# Minibinder substitutions against a Neptunitalea DUF4397 protein

The target was a DUF4397 domain-containing protein from Neptunitalea.

Target sequence: MKKVLVLIIGVLLSSISCNSDDSGTSRVEIRVHNTSDYTYSNIYMDVATGNKSYGDLEPDGYSDYKVLNLAYNIAYIQLEIDGETYYMQPIDYDSEEPLSGGTYTYDIDASDDTTDAYGRLSLTVVSDDE

Starting binder sequence: PSLKEAFEELYRIFEKIEEEDISDEERRRLIEEYIEVMEVIKDLLYEHPRLASIVSRLIDMLKDQLEKDAESGKRMARNVNADMEQIEKKLQ

Predicted complex (target, then binder):
């Protein structure tokens, strides 16, 4: 009697606690790393499922991590260098696959050529979990 | 106008924006014309909603920079024109 009752309660509690939302989203934590020789101001990033402001970063500086639901190897990036606005706008998202869940560093570089017709900024996404 | 004709007009205006011997007032007017053609292109992209959304963001950014000053508008127009070229390439 008591052993059977305990097993029934244990099964019911396990069943109640087993429900999780299957949203199909991979949670990621993203920080920014300024790999350039320039100070970045007002760093803004849009990863299609959300946007974050990362503030200001000195050369070789790292931001705090911020949580996002989904991200890719490409992102919209906007920032300022010496009071001038620079941006990077991805055009082709259709060939990109979502990043797996985990922690990532977005290395944002800036070239010395301020007249670059394709923009000054470049992005490399690095997994921090490897 | 067709999408091809709109892109061709966009690039003709851009070449005028880049001319050295124009006033800030004329450059501002040309950038405003450039933006008007971008609006036409955005509307012609009704079958490509993501590209239309990108063009809309580029329009807003170019307007904001032009309101700052004509030189900021000119600098931003170079980057925007490069992105518009990439958008045209993707459509082909």
């Amino acid at each position: 009697m008591k052993k059977v009752l305990v097993l029934i309660i244990g099964v019911l509690l396990s069943s109640i606690s087993c429900n999780s939302d299957d949203s199909g989203t991979s949670r990621v934590e993203i920080r920014v790393h300024n790999t350039s020789d320039y100070t970045y101001s007002n760093i803004y990033m849009d990863v299609a499922t959300g946007n974050k402001s990362y503030g200001d970063l000195e050369p070789d500086g790292y931001s705090d991590y911020k949580v996002l639901n989904l991200a890719y190897n490409i992102a919209y990036i906007q920032l300022e260098i010496d009071g001038e606005t620079y941006y990077m706008q991805p055009i082709d998202y259709d060939s990109e696959e979502p990043l797996s869940g985990g922690t990532y560093t977005y290395d944002i570089d800036a070239s010395d050529d301020t007249t670059d017709a394709y923009g000054r900024l470049s992005l490399t996404v690095v997994s921090d979990d490897e | 106008p067709s999408l091809k004709e709109a892109f061709e007009e966009l690039y003709r205006i851009f070449e005028k924006i880049e001319e050295e011997d124009i006033s800030d007032e004329e450059r501002r007017r040309l950038i405003e014309e450039y933006i008007e053609v971008m609006e036409v292109i955005k509307d012609l992209l009704y079958e490509h909603p993501r590209l239309a959304s990108i063009v809309s963001r580029l329009i807003d950014m170019l307007k904001d920079q032009l309101e700052k000053d004509a030189e900021s508008g000119k600098r931003m127009a170079r980057n925007v024109n490069a992105d518009m070229e990439q958008i045209e390439k993707k459509l082909q």

All structures and changes in binding described here were predicted by computer, with nothing measured at the bench.

## L58W

The first mutant replaced Leu58, which lay in binder helix 3 against target Tyr87. It underperformed in silico relative to the parent sequence, meaning the best design so far. Tryptophan reached target Gln89 as well as Tyr87, but binder Ile54, Met61 and Arg75 each lost a contact, suggesting that the large ring disturbed the surrounding fit.

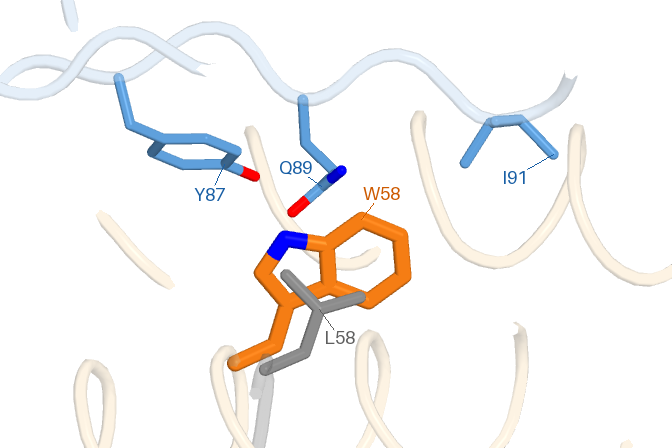
L58W near target Tyr87, Gln89 and Ile91, with the old side chain gray, the new one orange and target residues blue. The close-ups each come from a single predicted structure, whose polar contacts are dashed; the text follows the consensus of the predictions, so the two can differ.

## E9K and A70P

Neither Glu9 in binder helix 1 nor Ala70 in helix 4 touched the target consistently. Predicted affinity rose, and this mutant became the parent sequence. The new residues also stayed clear of the target, so contacts did not explain the gain.

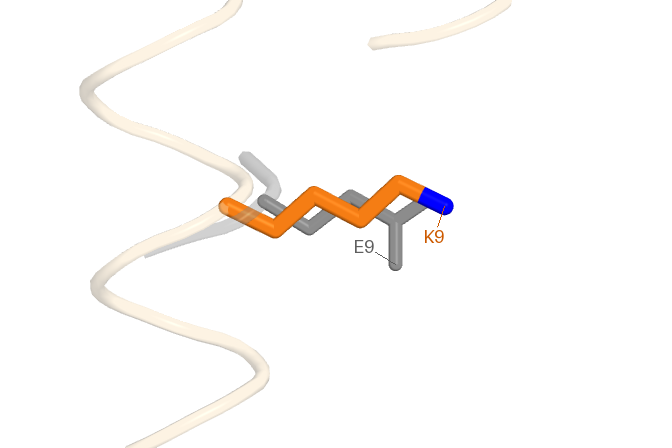
E9K, with no target residue near enough to draw.

## N79I and K90H

In binder helix 4, Asn79 rested on target Tyr87 and hydrogen bonded to it and to the Tyr118 backbone. Binder Lys90 lay against target Ile91 and formed a salt bridge with Asp92. The mutant was far less likely to bind, by the model, which could not place it reliably. Isoleucine's lack of a polar side chain may have mattered, but the two effects could not be separated.

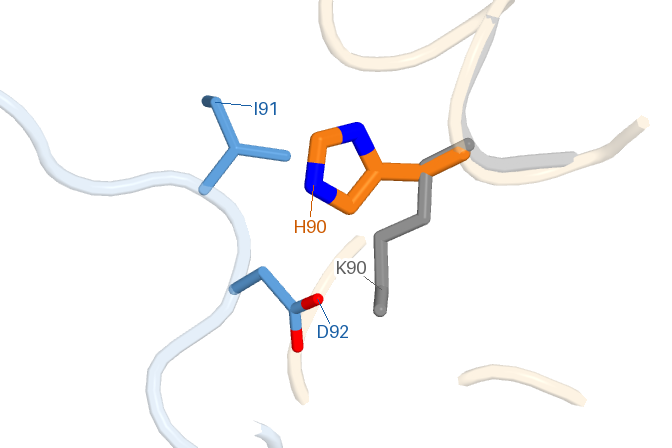
K90H overlaid on the parent pose, beside target Ile91 and Asp92.

## R57Q

Arg57 in binder helix 3 formed a salt bridge with target Asp46, lay against Tyr76 and hydrogen bonded to Gln89. Predicted affinity fell sharply. Glutamine kept only the Tyr76 contact, probably because it lacked the charge and reach to engage the other two.

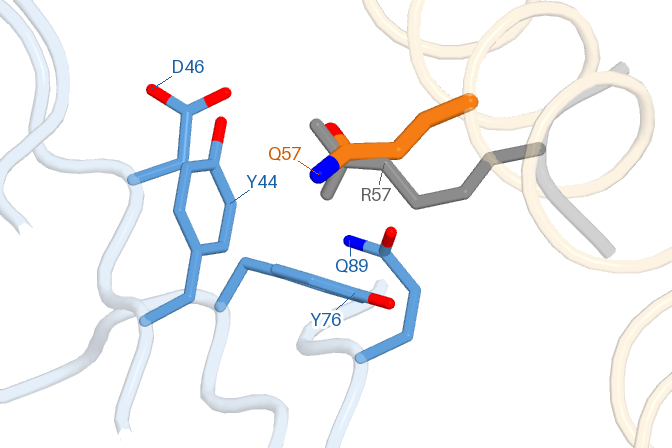
R57Q among target Tyr44, Asp46, Tyr76 and Gln89.

## N79Q

This substitution lengthened binder Asn79, the residue that contacted target Tyr87 and the Tyr118 backbone. The mutant outperformed the parent sequence in silico and replaced it. Gln79 hydrogen bonded to the target's Tyr87 backbone and rested against Tyr87 and Gly119. Binder Ser72 also gained a hydrogen bond to target Glu84, while binder Arg75 engaged the target's Thr85 backbone and Tyr86. The extra methylene may have let helix 4 settle better along this strand.

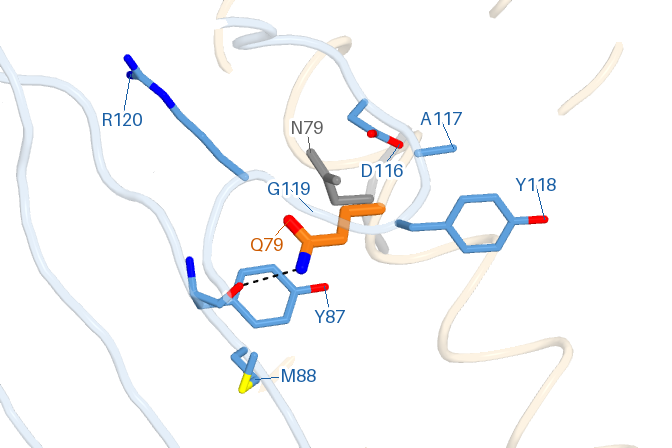
N79Q beside target Tyr87, Met88 and the stretch from Asp116 to Arg120.

## R57E and M76D

Binder Arg57 held target Asp46, Tyr76 and Gln89, while binder Met76 in helix 4 covered target Thr85 and Tyr87. Making both acidic was expected to hurt badly, and no dependable complex emerged. Glu57 would plausibly repel target Asp46, and Asp76 would put a charge where a hydrophobic side chain had fitted.

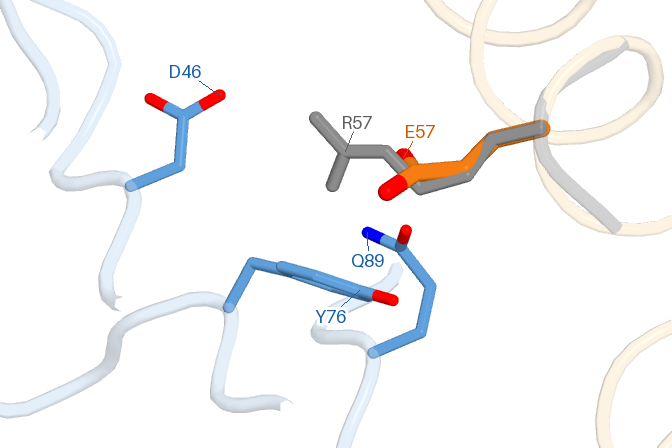
R57E superimposed on the parent pose, with target Asp46, Tyr76 and Gln89.

## S72D and K90E

Binder Ser72 hydrogen bonded to target Glu84, and binder Lys90 touched target Ile91 and paired with Asp92 and Asp94. This mutant underperformed by a wide margin in silico. The binder shifted, Asp72 made no lasting contact, and Glu90 sat near both target aspartates. Binder Leu58 left target Tyr87, and binder Arg75 traded target Glu84 for Asp116. Repulsion at either substituted site could have driven the move.

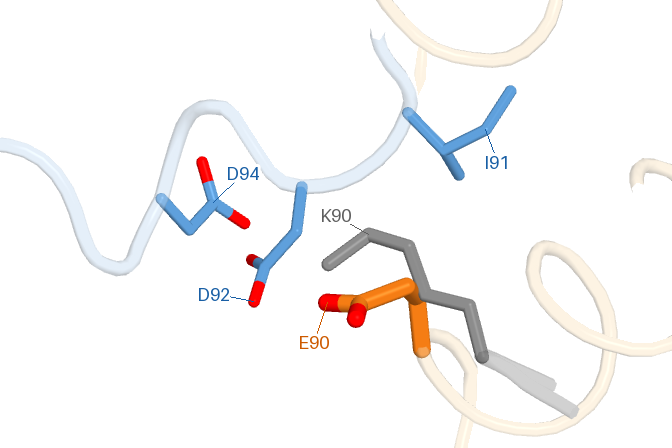
K90E next to target Ile91, Asp92 and Asp94.

## M61L

Met61 in binder helix 3 leaned on target Tyr87. With leucine there, predicted affinity was essentially unchanged, and the parent sequence stayed. Leu61 kept the contact, so either hydrophobic side chain appeared adequate.

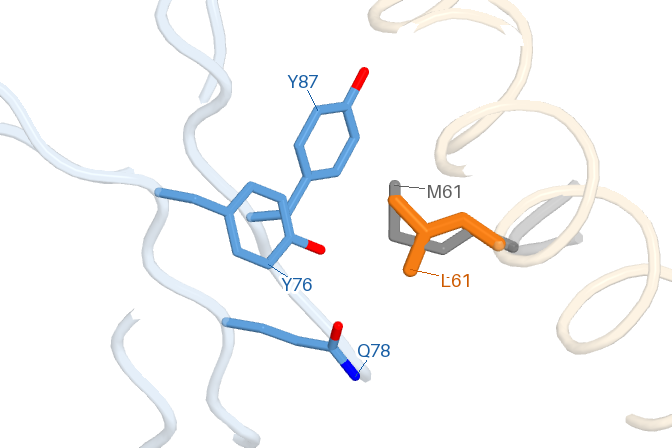
M61L near target Tyr76, Gln78 and Tyr87.

## E20K, R50N, M61L and Q65N

Binder Glu20 lay in a loop with no regular target contact. In helix 3, Arg50 touched target Tyr93, Met61 touched Tyr87, and Gln65 grazed Glu84 and Thr85. The mutant was more likely to bind, by the model, and all four substitutions were carried forward.

Lys20 and Asn50 made no stable contact, Leu61 stayed on target Tyr87, and Asn65 only brushed target Thr85. M61L had been neutral alone, so the gain probably involved the other substitutions, though the contacts did not show how.

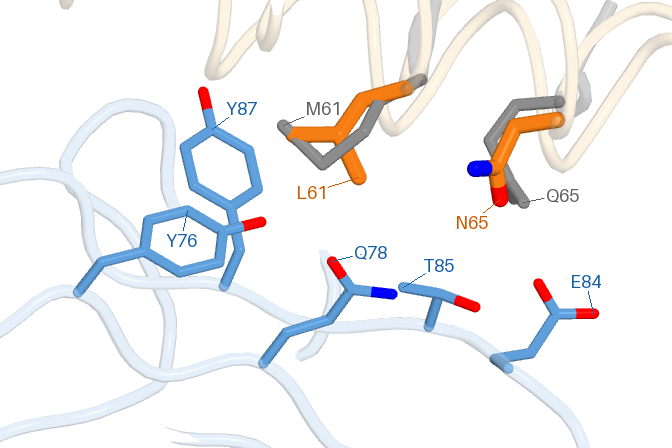
M61L and Q65N with target Tyr76, Gln78, Glu84, Thr85 and Tyr87.

## I54S

Ile54 in binder helix 3 nestled against target Gln89 and Ile91. Predicted affinity dropped steeply. Serine only skimmed Gln89 and no longer reached Ile91, suggesting that this spot needed hydrophobic bulk.

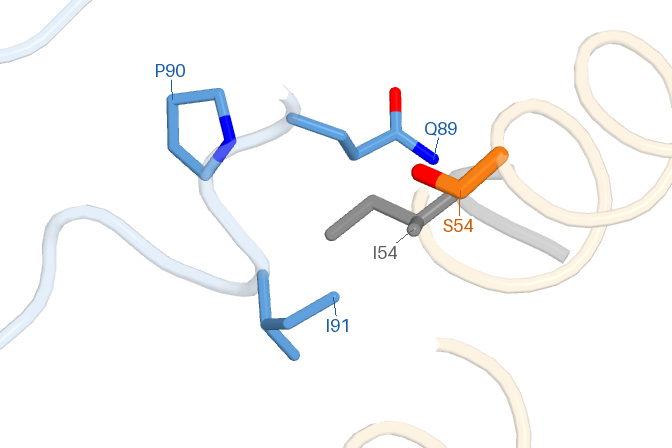
I54S facing target Gln89, Pro90 and Ile91.

## L51K, N65K, D69E and V80A

Binder Leu51 and Asn65 lightly touched target Ile91 and Thr85, respectively. The binder's loop residue Asp69 sat near the like charge of target Glu84, and binder Val80 met target Tyr87 through packing and a backbone hydrogen bond. Together the substitutions were expected to hurt.

Lys65 formed a salt bridge with target Glu84, but binder Lys68 lost its own, along with its bond to the target's Gly83 backbone. Lys51 lost contact, Glu69 remained near Glu84, and Ala80 kept only the hydrogen bond. Binder Asp83 also stopped packing against target Tyr87. The new bridge apparently did not offset these losses.

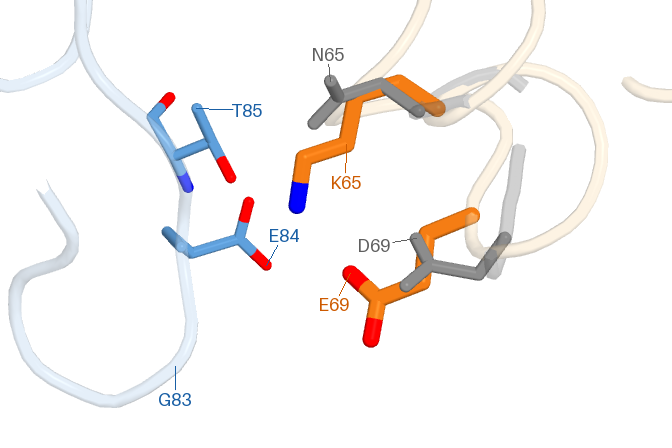
N65K and D69E near target Gly83, Glu84 and Thr85.

## R57Y, K68H, R78Q and K90Y

All four original binder residues were basic. On the target, Arg57 engaged Asp46, Tyr76 and Gln89; Lys68 engaged Gly83 and Glu84; Arg78 engaged Thr115 and Ala117; and Lys90 engaged Ile91, Asp92 and Asp94. The model rated the mutant much less likely to bind and found no convincing arrangement for it. Removing so much positive charge opposite an acidic surface was a likely cause.

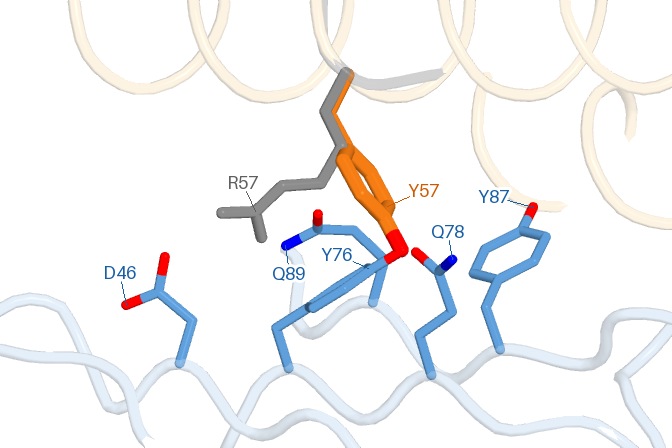
R57Y laid onto the parent pose, with target Asp46, Tyr76, Gln78, Tyr87 and Gln89.

## R57D

Here aspartate replaced binder Arg57, the partner of target Asp46, Tyr76 and Gln89. Predicted affinity fell. Asp57 held none of those contacts, consistent with a need for a long, positive side chain. The contacts did not explain why the penalty was smaller than for glutamine.

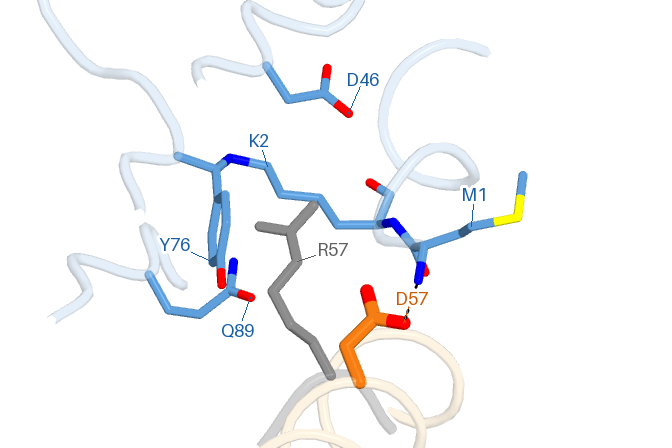
R57D with target Met1, Lys2, Asp46, Tyr76 and Gln89.

## L61D, R75G, Q79V and V80I

Binder Leu61, Gln79 and Val80 all contacted target Tyr87, while binder Arg75 formed a salt bridge with target Glu84 and engaged Thr85 and Tyr86. The mutant underperformed severely in silico, and its position on the target was uncertain. A charge beside the tyrosine ring, lost polar contacts and a helix-weakening glycine could each have contributed.

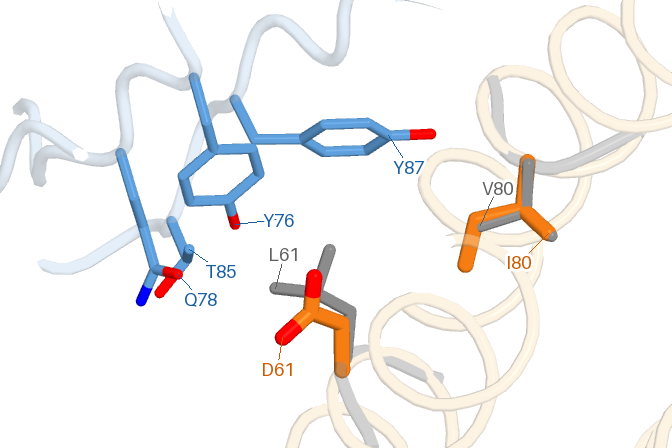
L61D and V80I overlaid on the parent pose, near target Tyr76, Gln78, Thr85 and Tyr87.

## S72A

This substitution removed the hydroxyl through which binder Ser72 hydrogen bonded to target Glu84. It was expected to hurt. Ala72 made no persistent contact, binder Lys68 swapped its Glu84 salt bridge for a hydrogen bond to target Thr85, and binder Arg75 lost its bond to that threonine's backbone. The serine seemed to help organize this polar cluster.

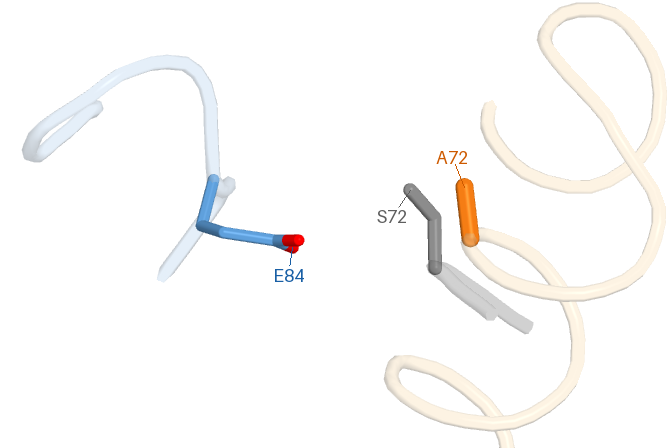
S72A opposite target Glu84.

## L51Y, I54V, K68G and K90E

Binder Leu51, Ile54 and Lys90 all touched target Ile91, Leu51 only lightly. Ile54 also met target Gln89, Lys90 paired with target Asp92 and Asp94, and binder Lys68 held target Gly83 and Glu84. The mutant was less likely to bind, by the model.

Tyr51 settled against Ile91, but Val54 no longer reached it. Gly68 lost both contacts, and Glu90 faced the like charge of Asp92. Any of these changes might have carried the cost.

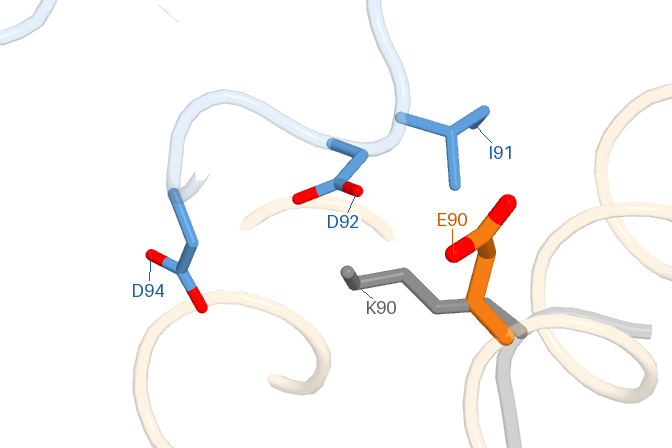
K90E beside target Ile91, Asp92 and Asp94.

## R12E, M76V, Q79N and K89Q

Binder Arg12 and Lys89 had no steady partners on the target. Binder Met76 covered target Thr85 and Tyr87, and binder Gln79 contacted target Tyr87 and Gly119. Predicted affinity went down.

Glu12 and Gln89 remained out of contact, Val76 only grazed methionine's former partners, and Asn79 kept target Tyr87 but lost Gly119. Reversing the favorable N79Q probably contributed, as might the shorter side chain at position 76.

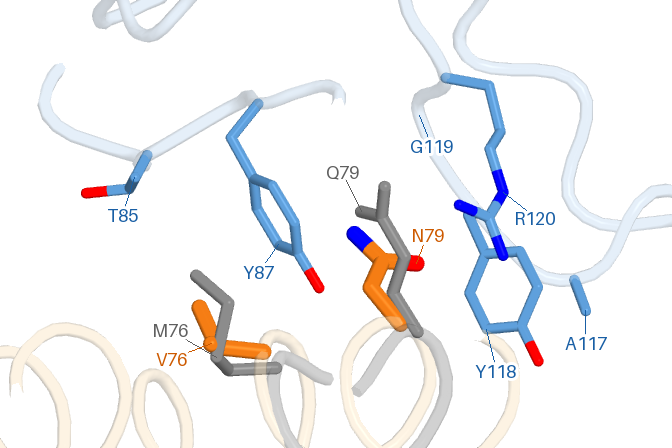
Q79N and M76V with target Thr85, Tyr87 and Ala117 through Arg120.

## L51F

Leu51 in binder helix 3 made only glancing contact with target Ile91. The phenylalanine mutant underperformed in silico. Its ring packed more fully against Ile91, but binder Lys68 lost its salt bridge to target Glu84, and binder Arg75 lost target Thr85 and Tyr86. Bulk at one end of the interface may have loosened the other.

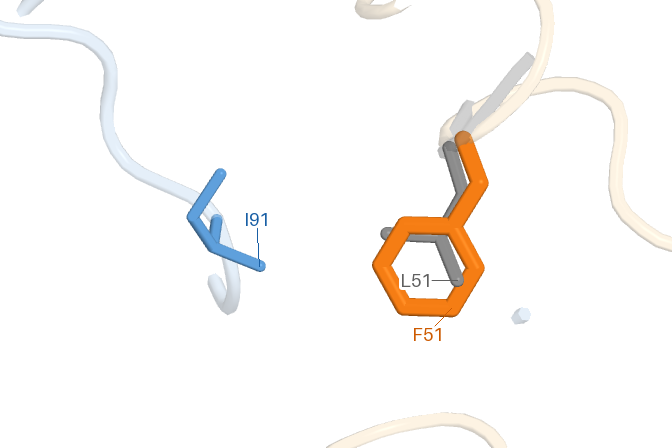
L51F beside target Ile91.

## K90F

Binder Lys90 lay against target Ile91 and Asp92, with salt bridges to Asp92 and Asp94. The mutant performed about as well as the parent sequence in silico and was not kept. Phenylalanine preserved the packing without either bridge, suggesting that positive charge was dispensable here.

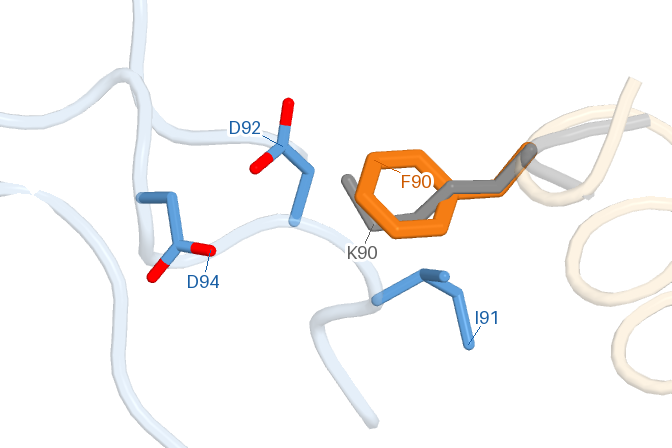
K90F near target Ile91, Asp92 and Asp94.

## The final design and what the predictions favored

The best design carried E9K, E20K, R50N, M61L, Q65N, A70P and N79Q. It far outperformed the starting binder in silico, and its interface was predicted with confidence.

Final binder sequence: PSLKEAFEKLYRIFEKIEEKDISDEERRRLIEEYIEVMEVIKDLLYEHPNLASIVSRLIDLLKDNLEKDPESGKRMARQVNADMEQIEKKLQ

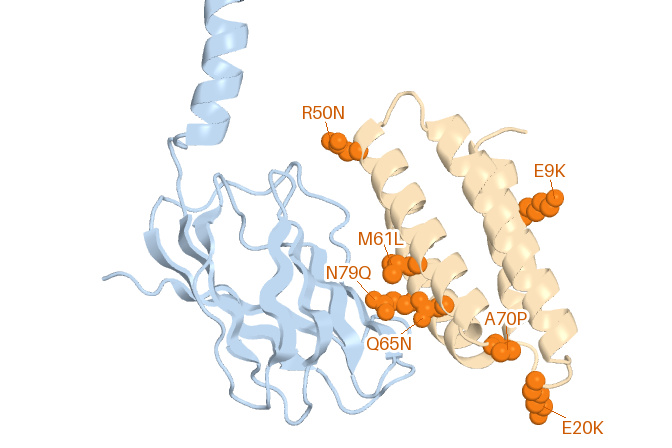
The final complex, with the target pale blue, the binder pale orange and side chains that differ from the start as orange spheres.

The predictions favored binder helices 3 and 4 lying across the target from Gly83 to Asp94. Target Tyr87 was central, surrounded by binder Leu58, Leu61, Met76, Gln79, Val80 and Asp83. Medium-sized hydrophobic side chains suited it, with leucine or methionine equally acceptable at binder position 61, and glutamine was preferred to asparagine at 79. Target Gln89 and Ile91 favored the hydrophobic bulk of binder Ile54.

Among the polar sites, target Asp46 favored binder Arg57, and target Glu84 was held by binder Lys68, Ser72 and Arg75, where the serine hydroxyl appeared to matter. Binder position 90 accepted lysine or phenylalanine.

The predictions argued against replacing binder Arg57, putting a small polar residue at 54, or adding large aromatic rings at 51 or 58. They also disfavored new acidic side chains facing the target's carboxylates, although outside position 57 that evidence came only from combined substitutions.